# Antibody Fv design against chromate resistance protein

Target, chromate resistance protein: MKWVTREKVHVDRVACPWLIKRFIDPEAEFIFVPRDTDPSTIKDGIPFDMRGVELGHHVINVRYAFMEKYNIQNPALKRIQLIVREADTHPENPSPLAVALDIFGRGYTLLCKDDYETLEKEFYLYDALYAYFKENKVK

Starting Fv, with VH and VL each numbered sequentially: VH: EVQLVESGGGLVQPGGSLRLSCAASGFSISSYSMHWVRQAPGKGLEWVAATIASIGLPTYADSVKGRFTISADTSKNTAYLQMNSLRAEDTAVYYCARGMIGEGLAMDYWGQGTLVTVSS VL: DIQMTQSPSSLSASVGDRVTITCRASQSIIDLLAWYQQKPGKAPKLLIYSADDLASGVPSRFSGSRSGTDFTLTISSLQPEDFATYYCQQSYSGFTFGQGTKVEIK

Computed backbone of the complex, before any changes:
Amino acid sequence: MKWVTREKVHVDRVACPWLIKRFIDPEAEFIFVPRDTDPSTIKDGIPFDMRGVELGHHVINVRYAFMEKYNIQNPALKRIQLIVREADTHPENPSPLAVALDIFGRGYTLLCKDDYETLEKEFYLYDALYAYFKENKVK
Amino acid sequence: EVQLVESGGGLVQPGGSLRLSCAASGFSISSYSMHWVRQAPGKGLEWVAATIASIGLPTYADSVKGRFTISADTSKNTAYLQMNSLRAEDTAVYYCARGMIGEGLAMDYWGQGTLVTVSS
Amino acid sequence: DIQMTQSPSSLSASVGDRVTITCRASQSIIDLLAWYQQKPGKAPKLLIYSADDLASGVPSRFSGSRSGTDFTLTISSLQPEDFATYYCQQSYSGFTFGQGTKVEIK
Repeated sequence: MKWVTREKVHVDRVACPWLIKRFIDPEAEFIFVPRDTDPSTIKDGIPFDMRGVELGHHVINVRYAFMEKYNIQNPALKRIQLIVREADTHPENPSPLAVALDIFGRGYTLLCKDDYETLEKEFYLYDALYAYFKENKVK
Repeated sequence: EVQLVESGGGLVQPGGSLRLSCAASGFSISSYSMHWVRQAPGKGLEWVAATIASIGLPTYADSVKGRFTISADTSKNTAYLQMNSLRAEDTAVYYCARGMIGEGLAMDYWGQGTLVTVSS
Repeated sequence: DIQMTQSPSSLSASVGDRVTITCRASQSIIDLLAWYQQKPGKAPKLLIYSADDLASGVPSRFSGSRSGTDFTLTISSLQPEDFATYYCQQSYSGFTFGQGTKVEIK
């Protein structure tokens, strides 16, 4: 299925596509549109994290919306959700992983030519986080 | 009790059409992914299609794209597979299964299957 | 495309034997692999999901493990009811079943 979001991905707009591709729609294809695009003009694909869509920031948090809607109880996904939220909101005293995730996101934006390459490279980072938390779920 | 019951299989000529139904009970399909998996006589399992019933998110194997349409009616708690332009290689037992969203879409409950035979 | 290669294609074993079946992914799929059991004339049944999580109602003699891209289903003490064909399936990118492993009991 095609999933459509705003261009210039960072942190949440990488983590959400990762959640979709790995745990919701393994056949997902991602399309990036200009930031000012009216979601109502999108005829092919599911808009997410755009102004005025059900799966947007105005519905609190897109990852949180998926986790609640489908009652996802996977501990590794819950841990990743919290770290991504910290990296995205920049609280006063963030965890070391949240700081690292934000810095890596900025680094990939500098290295990658477009959002497609950014997702491709950063998906390995999120796969690694998931594998670690799956193995260490007691912690 | 979770149950999935397939129906609508039968004998059809090449180029024909058939609609399979998967009636679910004991759970709401709106909380799961719904899958069709087929097995040709004496062969292994082949995934065919899936949808997330609550948002209408269909995906298809390349072998059936453009010919098959998966859908769901949450009010009837039923998933469907519309099969058009049928070919002899579509002959199989078709299983309906539900997938666990957030757990790799692993298919934890299956129906008993319905046989589709495509023959002149 | 992710390929799943199962081995062996078939095996024969005695009741009480420890049986291992392997599935190799052509690339990393993290833990997004499931194991299914299918008895003749029956629908498949989920045994293991997420590589090593036991499905509800499955006997504890079944277990799963991962080492890199190699996945193993183990039956610690084979029972007569374990005569079946076993399939692995990945969901990391698309959906792909292995070709199956037929277990025959002597």

None of these antibodies has been made or assayed, so all structures and binding effects are predictions.

## 1. VH Ser30 to Asp and VL Ser91 to Thr

This pair of replacements improves predicted binding over the starting design, and the mutant becomes the parent. Both positions remain marginal, VH 30 near target Tyr70 and VL 91 near target Arg22 and Pro26. Elsewhere, VL Asp31 settles against target Lys134, while VH Leu57 leaves target Ile46. These contacts neither clearly explain the gain nor single out one replacement.

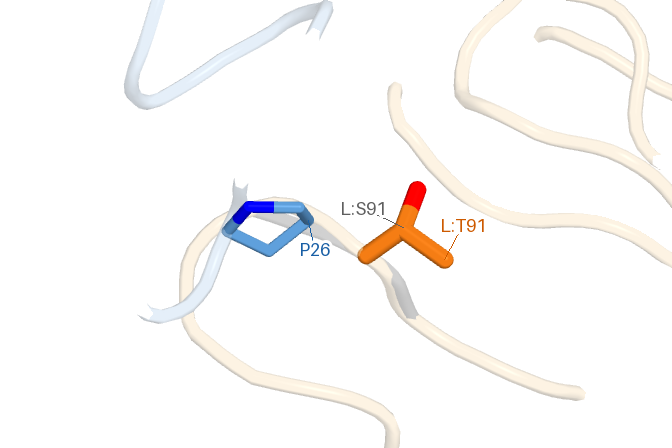
VL Ser91 to Thr beside target Pro26, with the old side chain in gray, the new one in orange and the target in blue. Only one of the repeated predictions is pictured each time, with dashes for its possible hydrogen bonds; only those that persist from model to model count as bonds in the text.

## 2. VH Leu57 to Met and VL Leu32 to Phe

Compared with the parent, this mutant is at a disadvantage in predicted binding and is dropped. VH Met57 keeps the leucine's contacts with target Met1, Trp3 and Asp25 and adds Ile24. VL Phe32 still lies against target Arg22 and Phe23, but VL Ile30 loses target Tyr130, VL Tyr92 loses its packing against target Asp127, and VL Gly94 loses its backbone hydrogen bond to target Pro26. The ring may displace the VL loops, though either replacement could contribute.

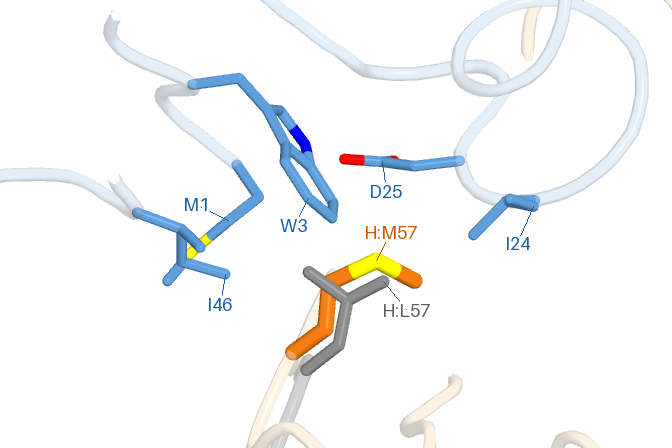
VH Leu57 to Met with target Met1, Trp3, Ile24, Asp25 and Ile46.

## 3. VH Leu57 to Ile and VL Gly94 to Gln

The bottom line is no real change in predicted binding, so the parent stays. VH Ile57 covers the same largely hydrophobic patch as leucine and also reaches target Ile46. VL Gln94, in CDR-L3, gives up the backbone hydrogen bond to target Pro26 and only grazes Glu27, while VL Tyr92 lets go of target Asp127. Gains in VH may offset losses in VL.

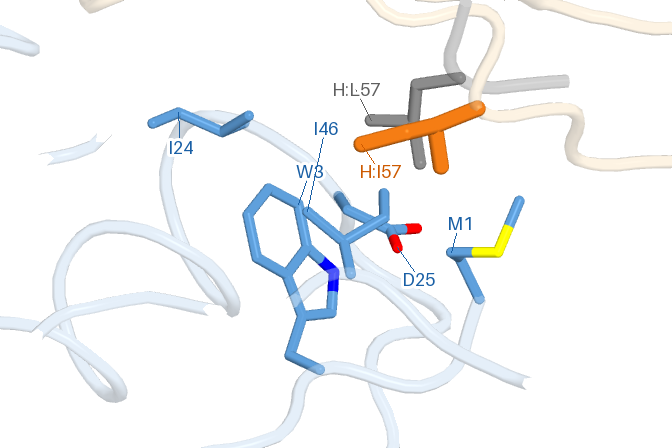
VH Leu57 to Ile with target Met1, Trp3, Ile24, Asp25 and Ile46.

## 4. VL Ile30 to Asp and VL Leu32 to Met

Together these CDR-L1 replacements hurt predicted binding severely and are discarded. In the parent, VL Ile30 rests against target Asp127 and Tyr130, and VL Leu32 against target Arg22 and Phe23, all helical residues. The mutant cannot be placed reliably on the target, so its contacts are unknown. Trading a hydrophobic side chain for a negative charge beside Asp127 is a plausible cause, but the methionine may share responsibility.

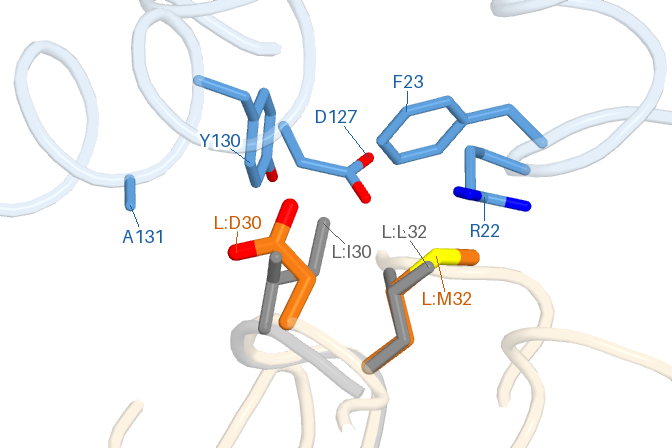
VL Ile30 to Asp and VL Leu32 to Met, overlaid on the parent's pose, with target Arg22, Phe23, Asp127 and Tyr130.

## 5. VH Ser31 to Lys and VH Gly102 to Leu

Against the target, this mutant is predicted to perform on a par with the parent, which is retained. VH Lys31 lies against target Tyr70, which serine only skims. In CDR-H3, VH Leu102 keeps the glycine's backbone hydrogen bond to target Asn74, adds one to Phe23, and enters a hydrophobic pocket of Leu19, Ile24, Phe66, Ile72 and Leu77. The contacts do not explain why so much added packing brings no gain.

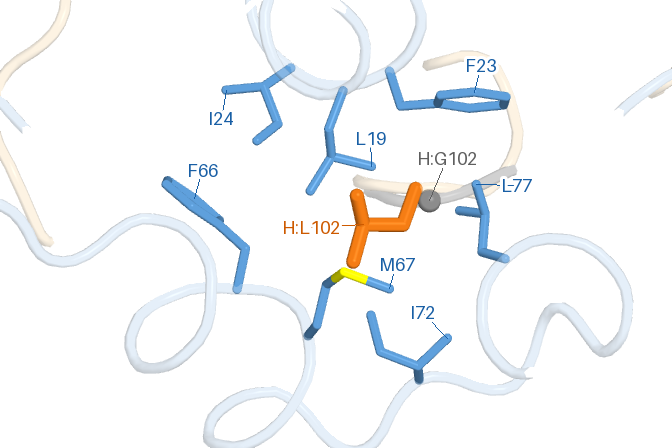
VH Gly102 to Leu among target Leu19, Phe23, Ile24, Phe66, Ile72 and Leu77.

## 6. VL Leu32 to Tyr

The effect of this replacement is a large drop in predicted binding, and leucine stays. Tyrosine still meets target Arg22 and Phe23, but VL Ile30 loses target Tyr130, VL Asp31 loses its packing against target Lys134, and VL Tyr92 loses its hydrogen bond to target Asp127. The losses resemble those with phenylalanine in mutant 2, suggesting that a ring here keeps the neighboring residues from seating.

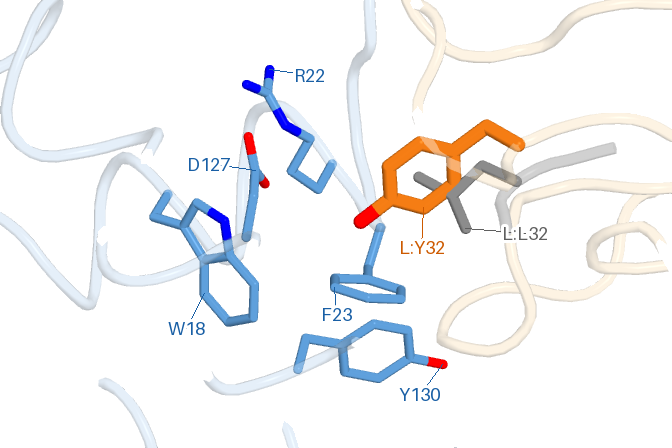
VL Leu32 to Tyr with target Trp18, Arg22, Phe23, Asp127 and Tyr130.

## 7. VL Ser50 to Asn and VL Thr91 to Ala

Between this mutant and the parent, predicted binding favors the parent, so neither replacement is kept. VL Ser50, in CDR-L2, makes a hydrogen bond involving the backbone with target Lys134, whereas asparagine only brushes Lys134 and Asn74. VL Ala91 is as peripheral as threonine. VL Asp31 gains a hydrogen bond to target Tyr130, but this may not make up for the lost bond or the smaller side chain at 91.

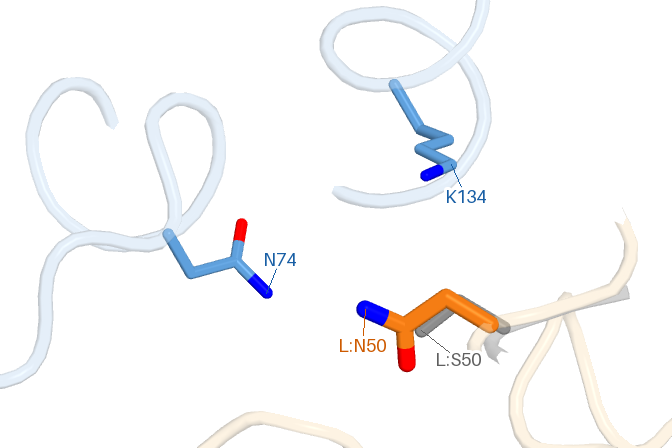
VL Ser50 to Asn near target Asn74 and Lys134.

## 8. VL Ser50 to Asp and VL Gly94 to Ile

The net result is unchanged predicted binding, and the parent carries on. VL Asp50 keeps the hydrogen bond to target Lys134, adds a salt bridge to it and hydrogen-bonds to Tyr130. However, VL Asp31 loses its own bridge to Lys134, so the aspartates may simply trade roles. VL Ile94 exchanges the backbone bond to target Pro26 for contact with Glu27. VH Lys65 gains a salt bridge to that glutamate, while VL Tyr92 loses its hydrogen bond to target Asp127.

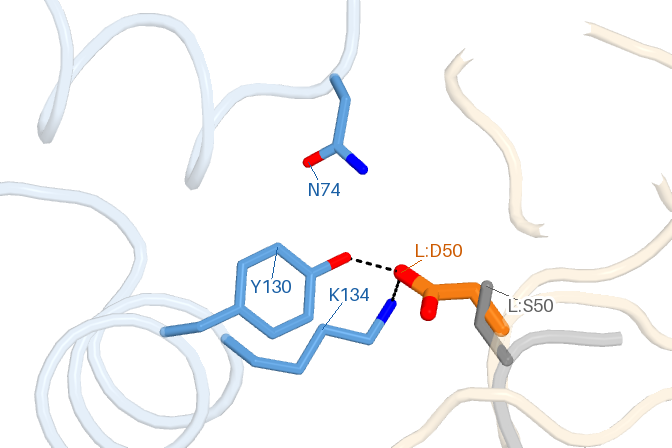
VL Ser50 to Asp with target Asn74, Tyr130 and Lys134.

## 9. VL Tyr92 to Arg

This replacement hurts predicted binding and is not kept. The CDR-L3 tyrosine lies against target Arg22 and Asp127 and hydrogen-bonds to both. Arginine makes none of these interactions and brings its positive charge close to Arg22, which probably repels it. VH contacts with target Met1, Trp3 and Glu27 also disappear while others form, suggesting that the whole Fv shifts.

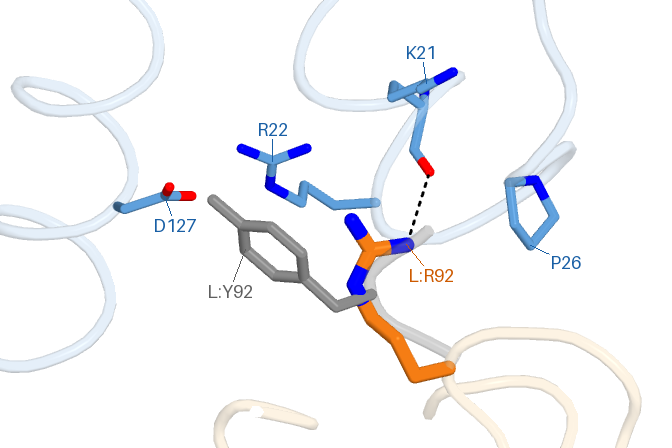
VL Tyr92 to Arg with target Lys21, Arg22, Pro26 and Asp127.

## 10. VH Gly102 to Val

This mutant is predicted to bind less well than the parent, so glycine stays. Valine contacts target Phe23, Ile72 and Leu77 and forms a backbone hydrogen bond to Phe23, but the bond to Asn74 is lost, as is the salt bridge from VL Asp52 to target Lys134. Leucine keeps the Asn74 bond in mutant 5, so the difficulty may be valine's branching next to the backbone rather than size.

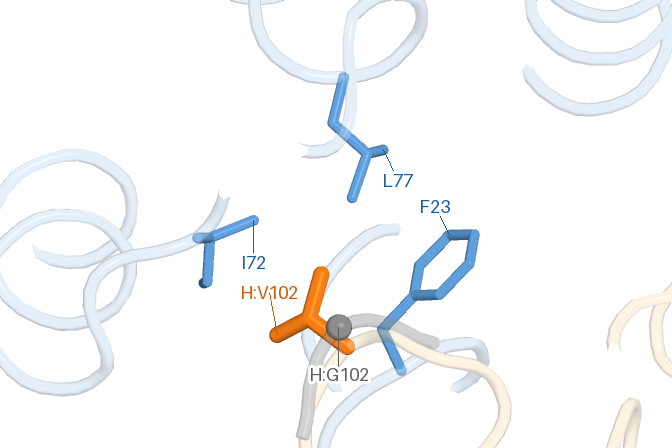
VH Gly102 to Val with target Phe23, Ile72 and Leu77.

## 11. VH Pro58 to Lys

This replacement improves predicted binding, and the mutant becomes the new parent. The CDR-H2 proline rests against target Met1, which lysine hardly reaches, while VH Ile52 regains the contact with target Ile24 that it has in the starting design. Lysine forms no salt bridge with the target, so the benefit may be indirect: removing the rigid proline could let the loop settle more favorably.

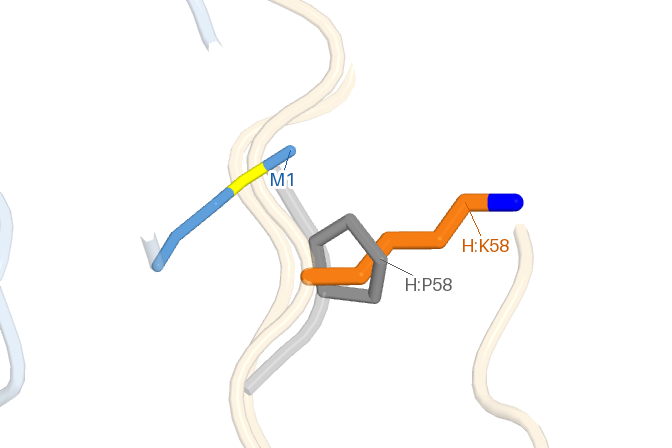
VH Pro58 to Lys beside target Met1.

## 12. VL Tyr92 to Thr and VL Ser93 to Gly

In predicted binding, the advantage goes to the parent, which is kept. VL Thr92 loses all the tyrosine's interactions with target Arg22 and Asp127 and only grazes Pro26. VL 93 is marginal as either serine or glycine. VH also loses packing against target Trp3, Pro26 and Glu27. The glycine may contribute, but together with mutant 9 this suggests that the tyrosine helps hold the whole interface in place.

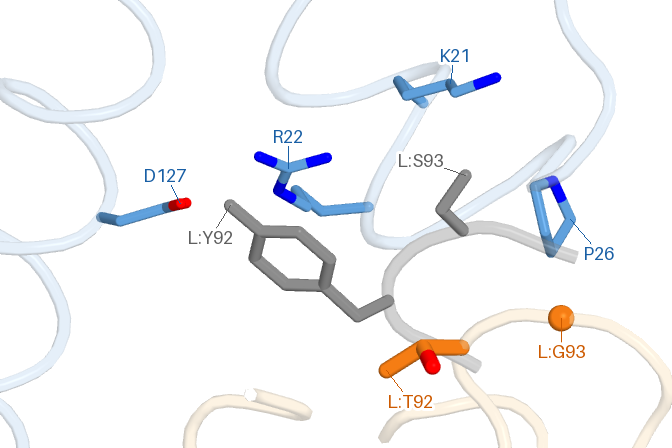
VL Tyr92 to Thr and VL Ser93 to Gly with target Lys21, Arg22, Pro26 and Asp127.

## 13. VH Asp30 to Ser

The upshot of this reversion is essentially the same predicted binding, and Asp30 stays. In CDR-H1, aspartate only skims target Lys69 and Tyr70, and serine skims Tyr70 alone. This hints that VL Thr91 matters more to the gain in mutant 1, although the parent has changed since then.

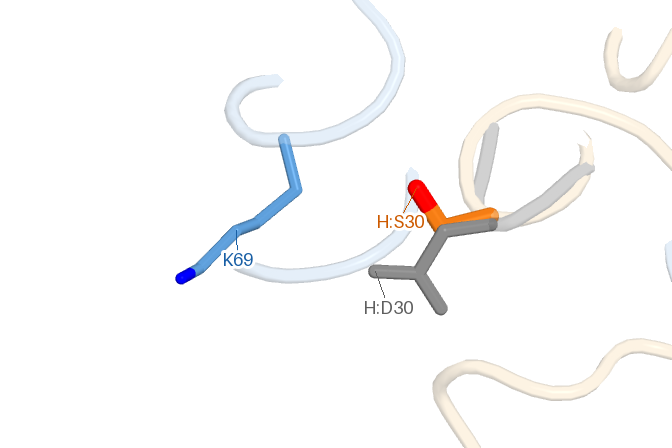
VH Asp30 to Ser near target Lys69.

## 14. VH Ile101 to Leu

This replacement neither helps nor hurts predicted binding and is not adopted. The CDR-H3 isoleucine lies against target Phe66 and Tyr70, whereas leucine keeps only Tyr70. VH Ile52 loses target Ile24, and VH Trp47 picks up target Glu27. Either aliphatic side chain seems adequate for this aromatic surface.

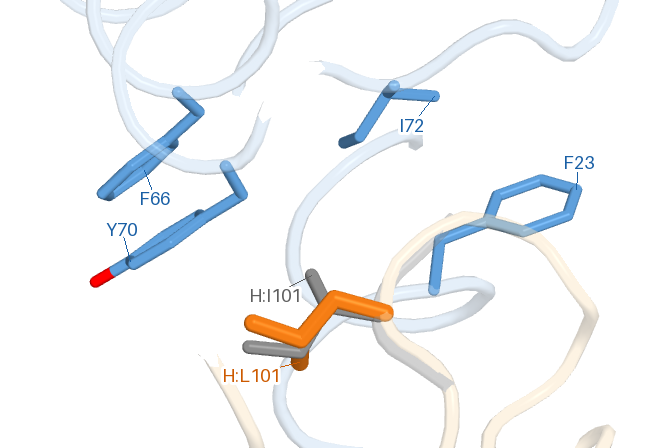
VH Ile101 to Leu with target Phe23, Phe66, Tyr70 and Ile72.

## 15. VH Ser31 to Met

This mutant is predicted to bind about as well as the parent, which stays. Methionine reaches target Tyr70, which serine scarcely touches, and nothing else changes. As with lysine in mutant 5, the added contact brings no evident gain, perhaps because it lies at the rim of the interface.

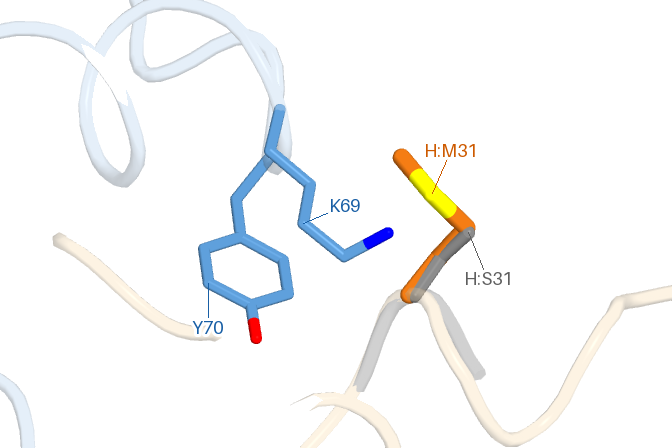
VH Ser31 to Met with target Lys69 and Tyr70.

## 16. VH Leu105 to Trp

This replacement reduces predicted binding and is dropped. The CDR-H3 leucine sits against target Phe23 and Pro26, and tryptophan extends that contact to Arg22 and Ile24. However, VL Leu32 loses target Arg22, VH Leu57 loses target Trp3, and VH Thr59 swaps packing for a hydrogen bond at target Glu27. The large ring probably gains its contacts by crowding its neighbors.

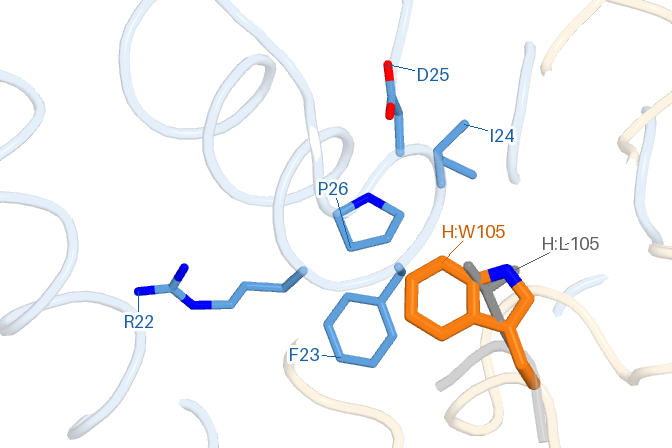
VH Leu105 to Trp with target Arg22, Phe23, Ile24, Asp25 and Pro26.

## Final design

The best design overall is mutant 11, which carries VH Ser30 to Asp, VH Pro58 to Lys and VL Ser91 to Thr. Its interface is modelled with confidence, and its predicted binding is far better than that of the starting design.

Final sequence: VH: EVQLVESGGGLVQPGGSLRLSCAASGFSIDSYSMHWVRQAPGKGLEWVAATIASIGLKTYADSVKGRFTISADTSKNTAYLQMNSLRAEDTAVYYCARGMIGEGLAMDYWGQGTLVTVSS VL: DIQMTQSPSSLSASVGDRVTITCRASQSIIDLLAWYQQKPGKAPKLLIYSADDLASGVPSRFSGSRSGTDFTLTISSLQPEDFATYYCQQTYSGFTFGQGTKVEIK

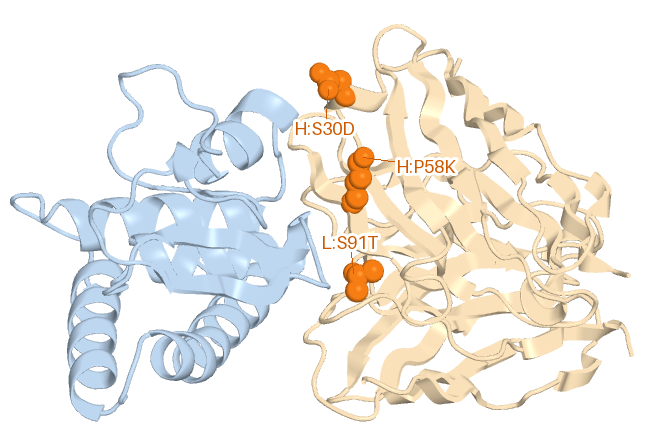
The final complex, with the target in pale blue, the Fv in pale orange and side chains that differ from the start as orange spheres.

## What this target wants from a binder

The predictions favor medium-sized aliphatic side chains around the target stretch from Arg22 to Pro26, supplied by VL Leu32, VH Leu105 and VH Ile52. They also favor tyrosine at VL 92 to span target Arg22 and Asp127, with VL Ile30 against target Asp127 and Tyr130. VH 57 accepts leucine or isoleucine over target Met1 and Trp3, as does VH 101 against target Tyr70. Target Lys134 is served by VL Asp31, Asp52 and Asp53 and by a hydrogen bond from VL 50, while VH Gly102 bonds to target Asn74.

The predictions weigh against rings at VL 32, tryptophan at VH 105, valine at VH 102, arginine at VL 92 and, less certainly, aspartate at VL 30. Adding contacts at VH 31 or filling the pocket beside VH 102 brings no computed gain. The improvements come from positions with little direct contact, with lysine preferred to proline at VH 58 and threonine probably preferred at VL 91, and they leave the central contacts intact.